The target was a pectinesterase inhibitor domain-containing protein from rosids.

Target sequence: MATTVLKNATDNLNYIEGLIKQTPDPQQERALADCAELYIPVVKYVLPQAIEALSRGHYGFAKYNIADVGKQADNCEKGFSGSSAKSPLTDRNKLVRNLSDIVVAIINVLVKG

Starting antibody Fv, numbered sequentially along each chain: VH: EVQLVESGGGLIQPGGSLRLSCVVSGFTSSNPMISWIRQAPGKGLEWVSVIYGPDKIHYADSVKGRFTISRDSSQNTLYLQMNSLRAEDTAVYYCARPELKGTAWGQGTLVTVSS VL: DIQMTQSPSPLSASVGDRVTITCQASQDIYNKLNWYQQKPGKAPKLLIHDADSLEAGVPSRFSGSGSGTDFTFTISSLQPEDIATYYCQQDYSRQWTFGGGTKVEIK

The two are predicted to dock like this:
């Protein structure tokens, strides 16, 4: 499941980078660029380290980092609230958030059971 | 094309303070992930600190408590405030950006700490 | 802290030689290893990211391989313009660590 979060975050980053190249509106381009900056450390560092932590049984570290991924998806979405256009990423950010929440819930079951 | 330009280096006495700047251009984000790397003359590369997201910062043990990284998003500028400088802090200081695939680097600014 | 051990430390070779530099990580870093070329007075230039992926514009005589803890950088036929110091760098952690560098000289 955590590898599914990584796949979707990576797909979102690639999609965002594609939209940046196509977007003429400077305000929309800035919001997209800010989202890319939120997803880069998630894809490059946070999720790979959380996945390794899960394999080693370091559930507290993994849970904290995967919950942070959901927060970054929310922060990406919030960055469009000052824009004249709707977020083009709403469904994609919601999916990353929901997948992150599922993984956190699974980890909570593992440590309690 | 993203470009990183460092400035603010110079000659300073031990115990002094200096602030370096890293200006990020060709990039529209307010909160780029940026690292500071240094290289003493004739020596290798040493990571100094990183800022990512709005509030996440890490420092190398060798500079912790003496150096402070910050950003001014309105000017697309990062700062490295260096206090209580020592001779061993003499180096070229680079700002660098981790990218999904690879990295981008500035050209560096020289800091010399000497009596 | 991920230690990067790079060898050889200095290296002398002739134009046309195959040059090999190795880098060993103190833990598994998967393929998250970069190679840099640095000429005197210049910033490091990224040649290879993710162990084996050449940056755009980098000549094909440069290559990288490896995964896990053991990595190799190769110049298939050394040219005079390749005189530089080469560094490996782990990009697995945000706290980057670098190999000690390999100064390549023409004998």
């Amino acid at each position: 499941m955590a590898t599914t979060v990584l796949k979707n975050a990576t797909d979102n980053l690639n999609y965002i980078e594609g939209l940046i190249k196509q977007t003429p509106d400077p305000q929309q381009e800035r919001a997209l660029a800010d989202c890319a900056e939120l997803y880069i450390p998630v894809v490059k560092y946070v999720l790979p380290q959380a996945i390794e932590a899960l394999s080693r049984g370091h559930y507290g570290f993994a849970k904290y980092n995967i919950a942070d991924v959901g927060k970054q998806a929310d922060n990406c979405e919030k960055g469009f609230s000052g824009s004249s256009a709707k977020s083009p990423l709403t469904d994609r950010n919601k999916l990353v958030r929901n997948l992150s929440d599922i993984v956190v819930a699974i980890i909570n079951v593992l440590v309690k059971g | 094309e993203v470009q990183l330009v460092e400035s603010g280096g110079g000659l300073i006495q031990p115990g002094g303070s200096l602030r370096l700047s890293c200006v990020v251009s060709g990039f529209t984000s307010s909160n780029p992930m940026i690292s500071w790397i240094r290289q003493a003359p004739g020596k290798g590369l040493e990571w100094v600190s990183v800022i990512y997201g709005p509030d996440k910062i890490h420092y190398a043990d060798s500079v912790k408590g003496r150096f402070t990284i910050s950003r001014d998003s309105s000017q697309n500028t990062l700062y490295l405030q260096m206090n209580s400088l020592r001779a061993e802090d003499t180096a070229v200081y680079y700002c660098a950006r981790p990218e999904l695939k690879g990295t981008a680097w500035g050209q560096g600014t020289l800091v010399t700490v000497s009596s | 802290d991920i230690q990067m051990t790079q060898s050889p430390s200095p290296l002398s070779a002739s134009v046309g030689d195959r040059v090999t530099i190795t880098c060993q990580a103190s833990q598994d870093i998967y393929n998250k290893l970069n190679w840099y070329q640095q000429k005197p007075g210049k910033a490091p230039k990224l040649l290879i990211h993710d162990a084996d992926s050449l940056e755009a514009g980098v000549p094909s005589r440069f290559s990288g391989s490896g995964s896990g803890t053991d990595f190799t950088f190769t110049i298939s036929s050394l040219q005079p313009e390749d005189i530089a110091t080469y560094y490996c760098q782990q990009d697995y952690s945000r706290q980057w660590t670098f190999g000690g560098g390999t100064k390549v000289e023409i004998k």

All structures and binding outcomes here are computational predictions, not experimental observations.

## Candidate 1

Heavy S30R with light S93F left predicted affinity about the same as that of the parent, the starting design. The arginine kept the backbone hydrogen bond to target D34 and added a salt bridge to it, but lay against target R30, whose like charge may have cancelled the benefit. Light F93 settled against target Q49.

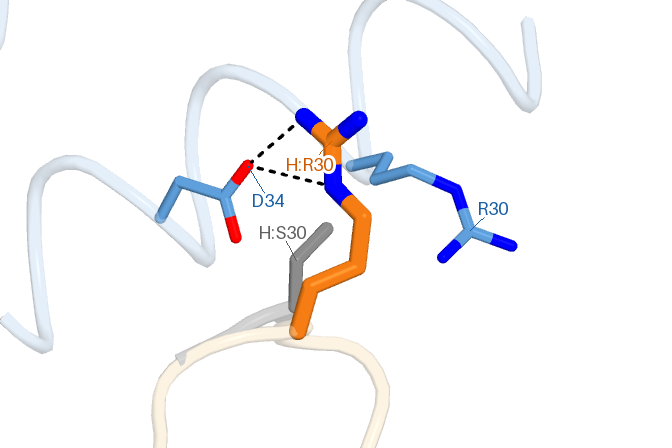
Heavy S30R beside target R30 and D34, with the old side chain gray, the new one orange and target residues blue. The close-ups each come from a single predicted structure, whose polar contacts are dashed; the discussion ignores those that don't recur across predictions.

## Candidate 2

Heavy T28F/G102W was far inferior by the score. The parent had backbone hydrogen bonds from heavy T28 to target R30 and from heavy G102 to target K44. The candidate could not be placed reliably on the target, so crowding by the large rings is only a possible explanation.

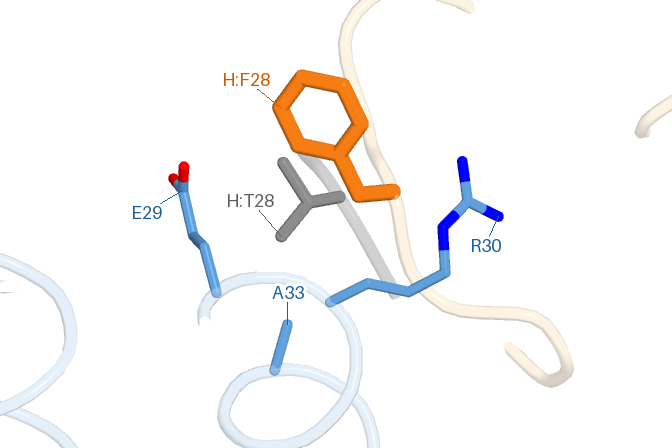
Heavy T28F with target E29, R30 and A33.

## Candidate 3

Heavy S29N/N31P was about as likely to bind as the parent, by the model. The asparagine preserved the hydrogen bond to target D34, and the proline rested on target E37. Packing increased elsewhere too, perhaps offsetting the lost backbone hydrogen bonds from heavy S30 and M33 to target D34 and E37.

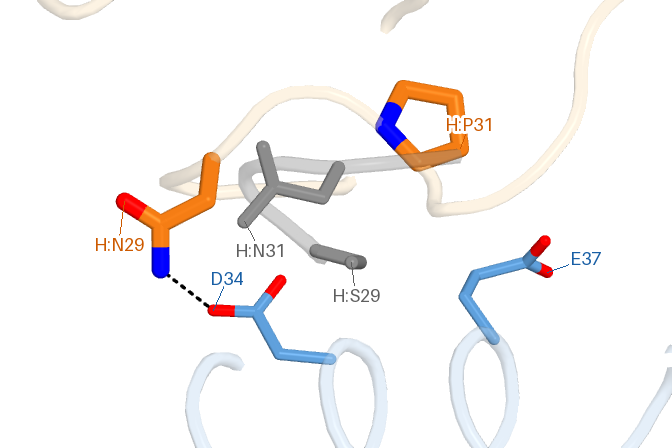
Heavy S29N/N31P near target D34 and E37, with the old binder laid onto the new pose.

## Candidate 4

With heavy S29H/Y52V, predicted affinity hardly moved. The histidine traded serine's hydrogen bond to target D34 for bonds to target E37 and the A33 backbone. Valine still covered target P41, suggesting that this contact did not require an aromatic ring.

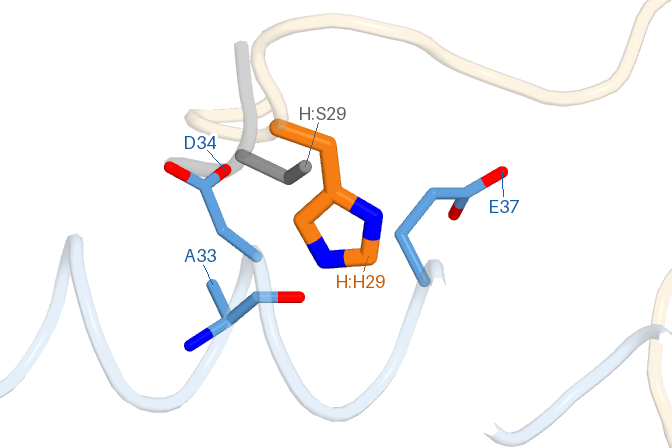
Heavy S29H among target A33, D34 and E37.

## Candidate 5

Heavy F27E/P98K lowered predicted affinity. Heavy F27 had leaned on target E37 and heavy P98 on target Y45, but the glutamate found no stable partner and the lysine only grazed Y45. The pose shifted, breaking hydrogen bonds to target K44 and Y45. Charged side chains were probably poor substitutes for this nonpolar packing.

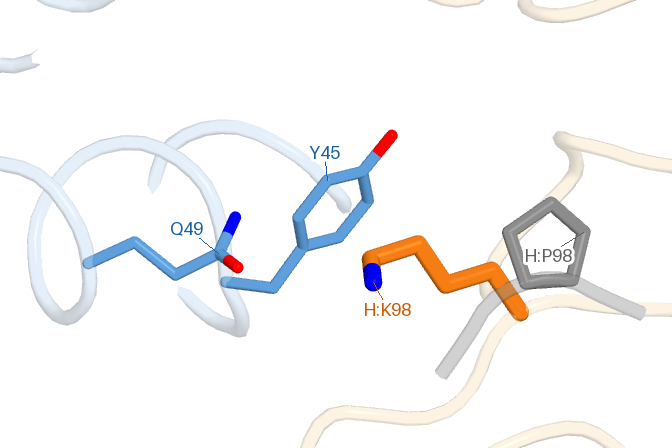
Heavy P98K near target Y45 and Q49, with the old binder overlaid on the new pose.

## Candidate 6

Light Y30F/D91Q was far less likely to bind, by the model, and yielded no dependable pose. In the parent, light Y30 only brushed target E52, whereas light D91 formed a salt bridge with target K44 and a hydrogen bond with target Y45. Removing that charge seems the likelier cause, though the changes were not separated.

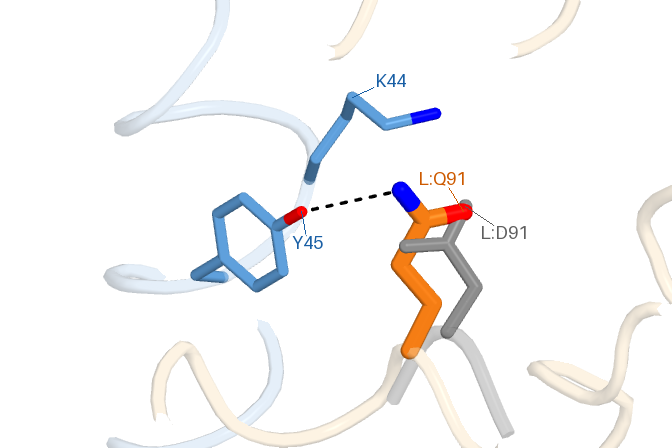
Light D91Q with target K44 and Y45.

## Candidate 7

Heavy S30M with light D91E was inferior by the score. The methionine kept the backbone bond to target D34 and lay against target R30. The glutamate retained aspartate's bonds to target K44 and Y45, but heavy P98 lost its packing on Y45. The longer acid may have crowded this site, although the contacts do not clearly explain the decline.

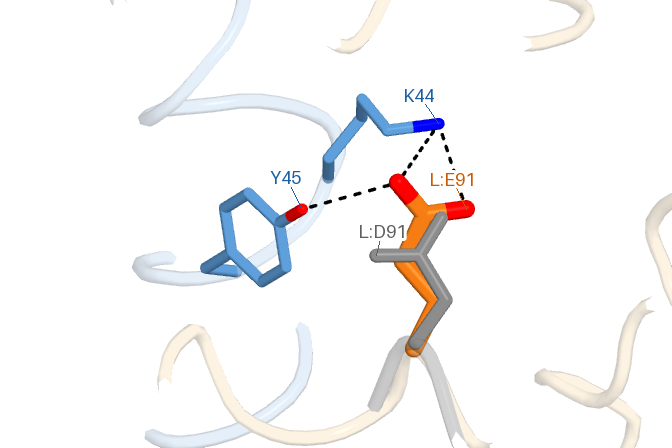
Light D91E beside target K44 and Y45.

## Candidate 8

Heavy P32S/P98V gave much higher predicted affinity and became the parent. Heavy P32 had scarcely reached target E37, while serine hydrogen-bonded to it. Heavy V98 packed against target K44 as well as Y45. New contacts also formed with target A33, L38 and Q49, though heavy M33 lost its backbone bond to E37. A hydroxyl facing the acid and a branched hydrocarbon against the lysine and tyrosine could each have helped.

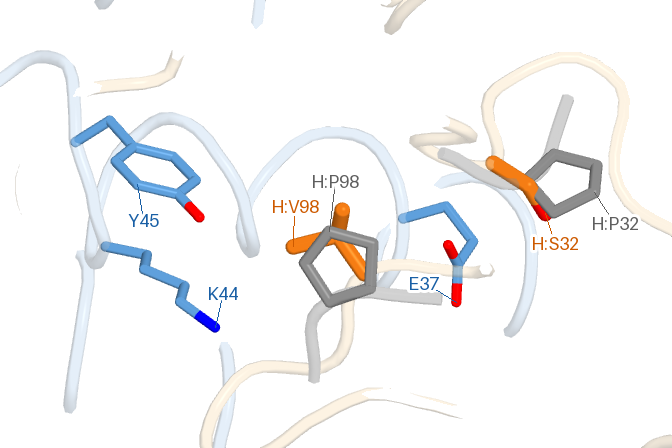
Heavy P32S/P98V with target E37, K44 and Y45.

## Candidate 9

Heavy S29Y/K56N had lower predicted affinity than the new parent. The tyrosine left target D34 and E37 for a nonpolar patch of I20, A36 and I40, and the pose shifted. The asparagine gave up lysine's salt bridge with target D68, and heavy S30 lost its backbone bond to target D34. The added packing apparently did not repay these losses.

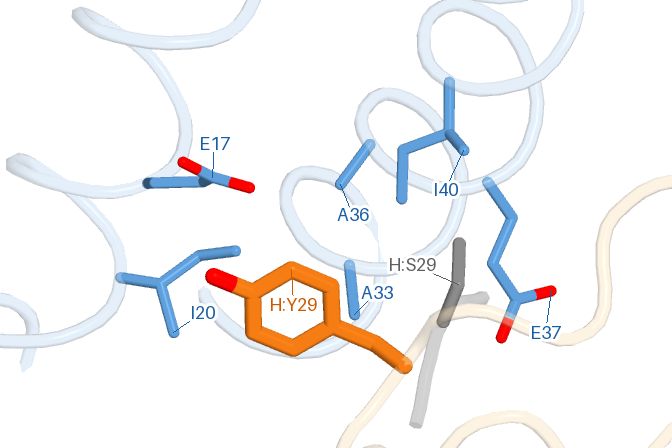
Heavy S29Y near target I20, A36 and I40, with the old binder laid onto the new pose.

## Candidate 10

Heavy G53V with light Y30K was roughly level with the parent by the score. The valine reached target L38 and Q72, and the lysine turned a hydrogen bond with target E52 into a salt bridge. Heavy F27 came away from target A33, but the contacts do not make clear why the gains counted for so little.

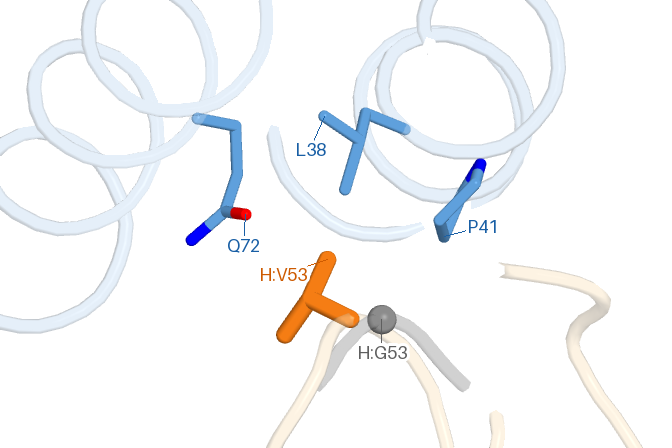
Heavy G53V beside target L38, P41 and Q72.

## Candidate 11

Heavy S29P/D55V made binding far less likely, by the model. Heavy S29 had hydrogen-bonded to target D34 and touched E37, while proline, which cannot donate a hydrogen bond, held no lasting contact. The antibody adopted a different pose, with heavy V55 against target N75. Proline's rigid ring may also have distorted the loop.

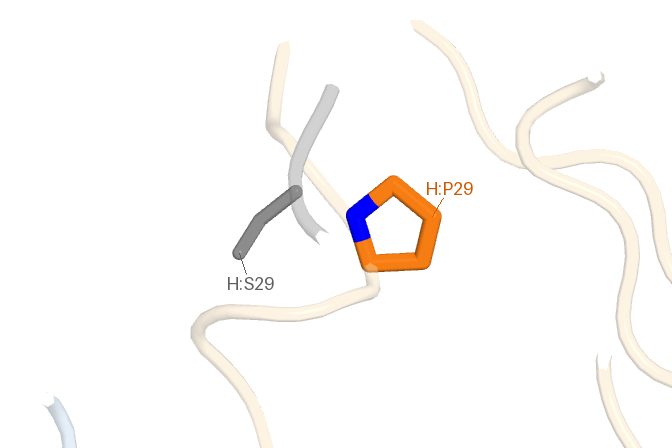
Heavy S29P, with the old binder laid onto the new pose and no target residue close enough to draw.

## Candidate 12

For light D91P/Y92F, predicted affinity was much lower. Proline abolished the aspartate's bonds to target K44 and Y45, and light F92 retained neither the backbone bond nor the close packing with target Q49. Since phenylalanine could have made the same backbone bond, the neighbouring proline may have reshaped the loop. Heavy V98 and L100 also lost packing on target K44 and V43, respectively.

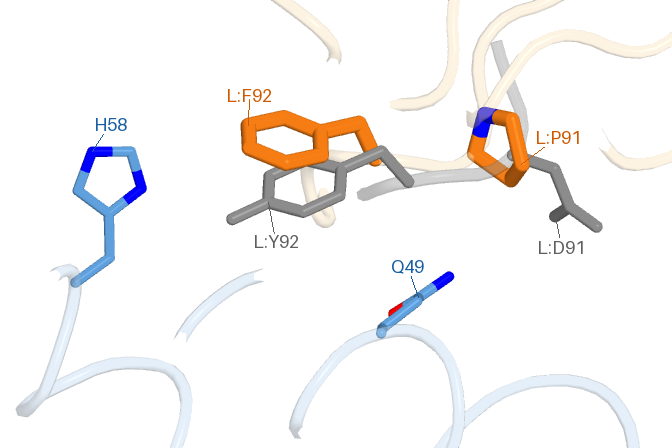
Light D91P/Y92F near target Q49 and H58, with the old binder overlaid on the new pose.

## Candidate 13

Heavy T28E with light D91L was far inferior by the score, and no trustworthy pose emerged. Heavy T28 had only skimmed target R30 and D34 in this parent. Suspicion therefore falls mainly on the leucine, which could not reproduce aspartate's polar bonds to target K44 and Y45.

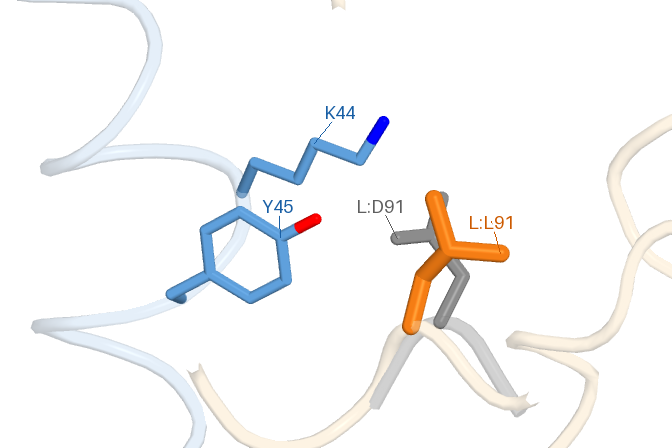
Light D91L beside target K44 and Y45, with the candidate laid onto the parent's pose.

## Candidate 14

Heavy Y52K/V98I sharply lowered predicted affinity. The lysine still lay on target P41, while the isoleucine kept contact with target K44 but lost Y45. Contacts elsewhere with target L13, D34 and Q49 also disappeared. Either a charge beside the nonpolar proline or extra bulk at heavy 98 could have been responsible.

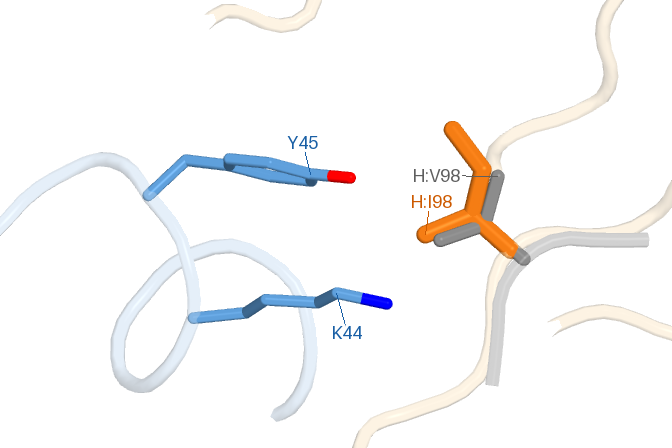
Heavy V98I with target K44 and Y45.

## Candidate 15

Heavy E99R with light R94I was superior by the score and was carried forward. Heavy R99 kept the backbone bond to target K44, and heavy L100 gained its own backbone bond and packing there. Light I94 stayed on target Y45 but gave up a hydrogen bond to Q49, and heavy S30 lost its bond to target D34. A closer fit around target K44 or a nonpolar neighbour for Y45 may have outweighed those losses.

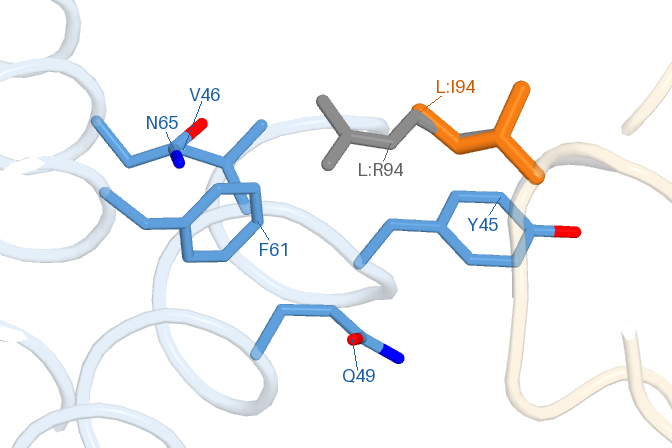
Light R94I among target Y45, V46, Q49, F61 and N65.

## Candidate 16

Heavy S30R with light S93R raised predicted affinity, and both changes were kept. Each serine had made only glancing contact. Heavy R30 restored the backbone bond to target D34 and added a salt bridge, light R93 lay along target Q49, and light Y92 gained a hydrogen bond to target E52. Unlike in candidate 1, heavy R30 had no close approach to target R30. That might explain the different outcome, but the parent and accompanying change differed too.

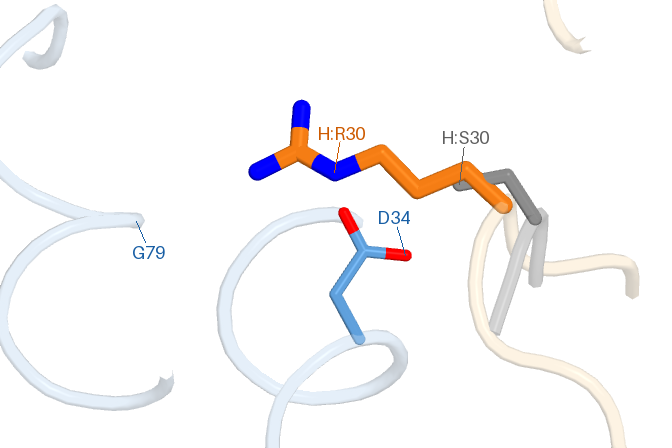
Heavy S30R with target D34 and G79.

## The final design

Candidate 16 was the best overall, with a confidently modelled interface and much higher predicted affinity than the start. It carried heavy S30R/P32S/P98V/E99R and light S93R/R94I.

Final sequence: VH: EVQLVESGGGLIQPGGSLRLSCVVSGFTSRNSMISWIRQAPGKGLEWVSVIYGPDKIHYADSVKGRFTISRDSSQNTLYLQMNSLRAEDTAVYYCARVRLKGTAWGQGTLVTVSS VL: DIQMTQSPSPLSASVGDRVTITCQASQDIYNKLNWYQQKPGKAPKLLIHDADSLEAGVPSRFSGSGSGTDFTFTISSLQPEDIATYYCQQDYRIQWTFGGGTKVEIK

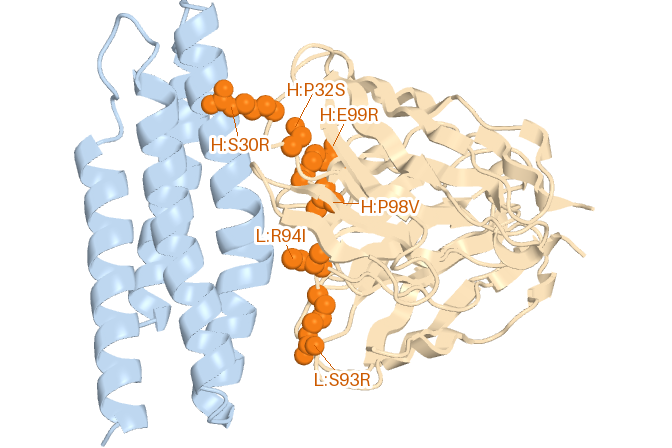
The whole final complex, with the target pale blue, the binder pale orange and side chains that differ from the start as orange spheres.

## What the target wants

The predictions favored a close fit around target K44 and Y45. Aspartate at light 91 bonded to both, and every candidate replacing it fared worse, even with glutamate, although each carried a second change. Valine at heavy 98 packed on both, while the backbones of heavy 99 and 100 held K44. Heavy M33 and light I94 and W96 surrounded Y45. Nearby, leucine at heavy 100 covered nonpolar target L13, I40 and V43, and an uncharged tyrosine or valine at heavy 52 suited target P41.

Around this core, the model favored positive charges and hydrogen-bond donors facing the target's acids: heavy S29 and R30 at D34, heavy R97 at E37, heavy K56 at D68, and light Y92 at E52. Serine at heavy 32 arrived with valine at heavy 98 in the largest gain.

The predictions disfavored candidates with proline or tyrosine at heavy 29, large aromatics at heavy 28 and 102, glutamate at heavy 27, lysine at heavy 52, or lysine or isoleucine at heavy 98. Because all changes came in pairs, these position-level preferences remain inferences. Extra contacts alone often left predicted affinity unchanged, and every improvement preserved the polar bonds of light D91 and the packing around target K44 and Y45.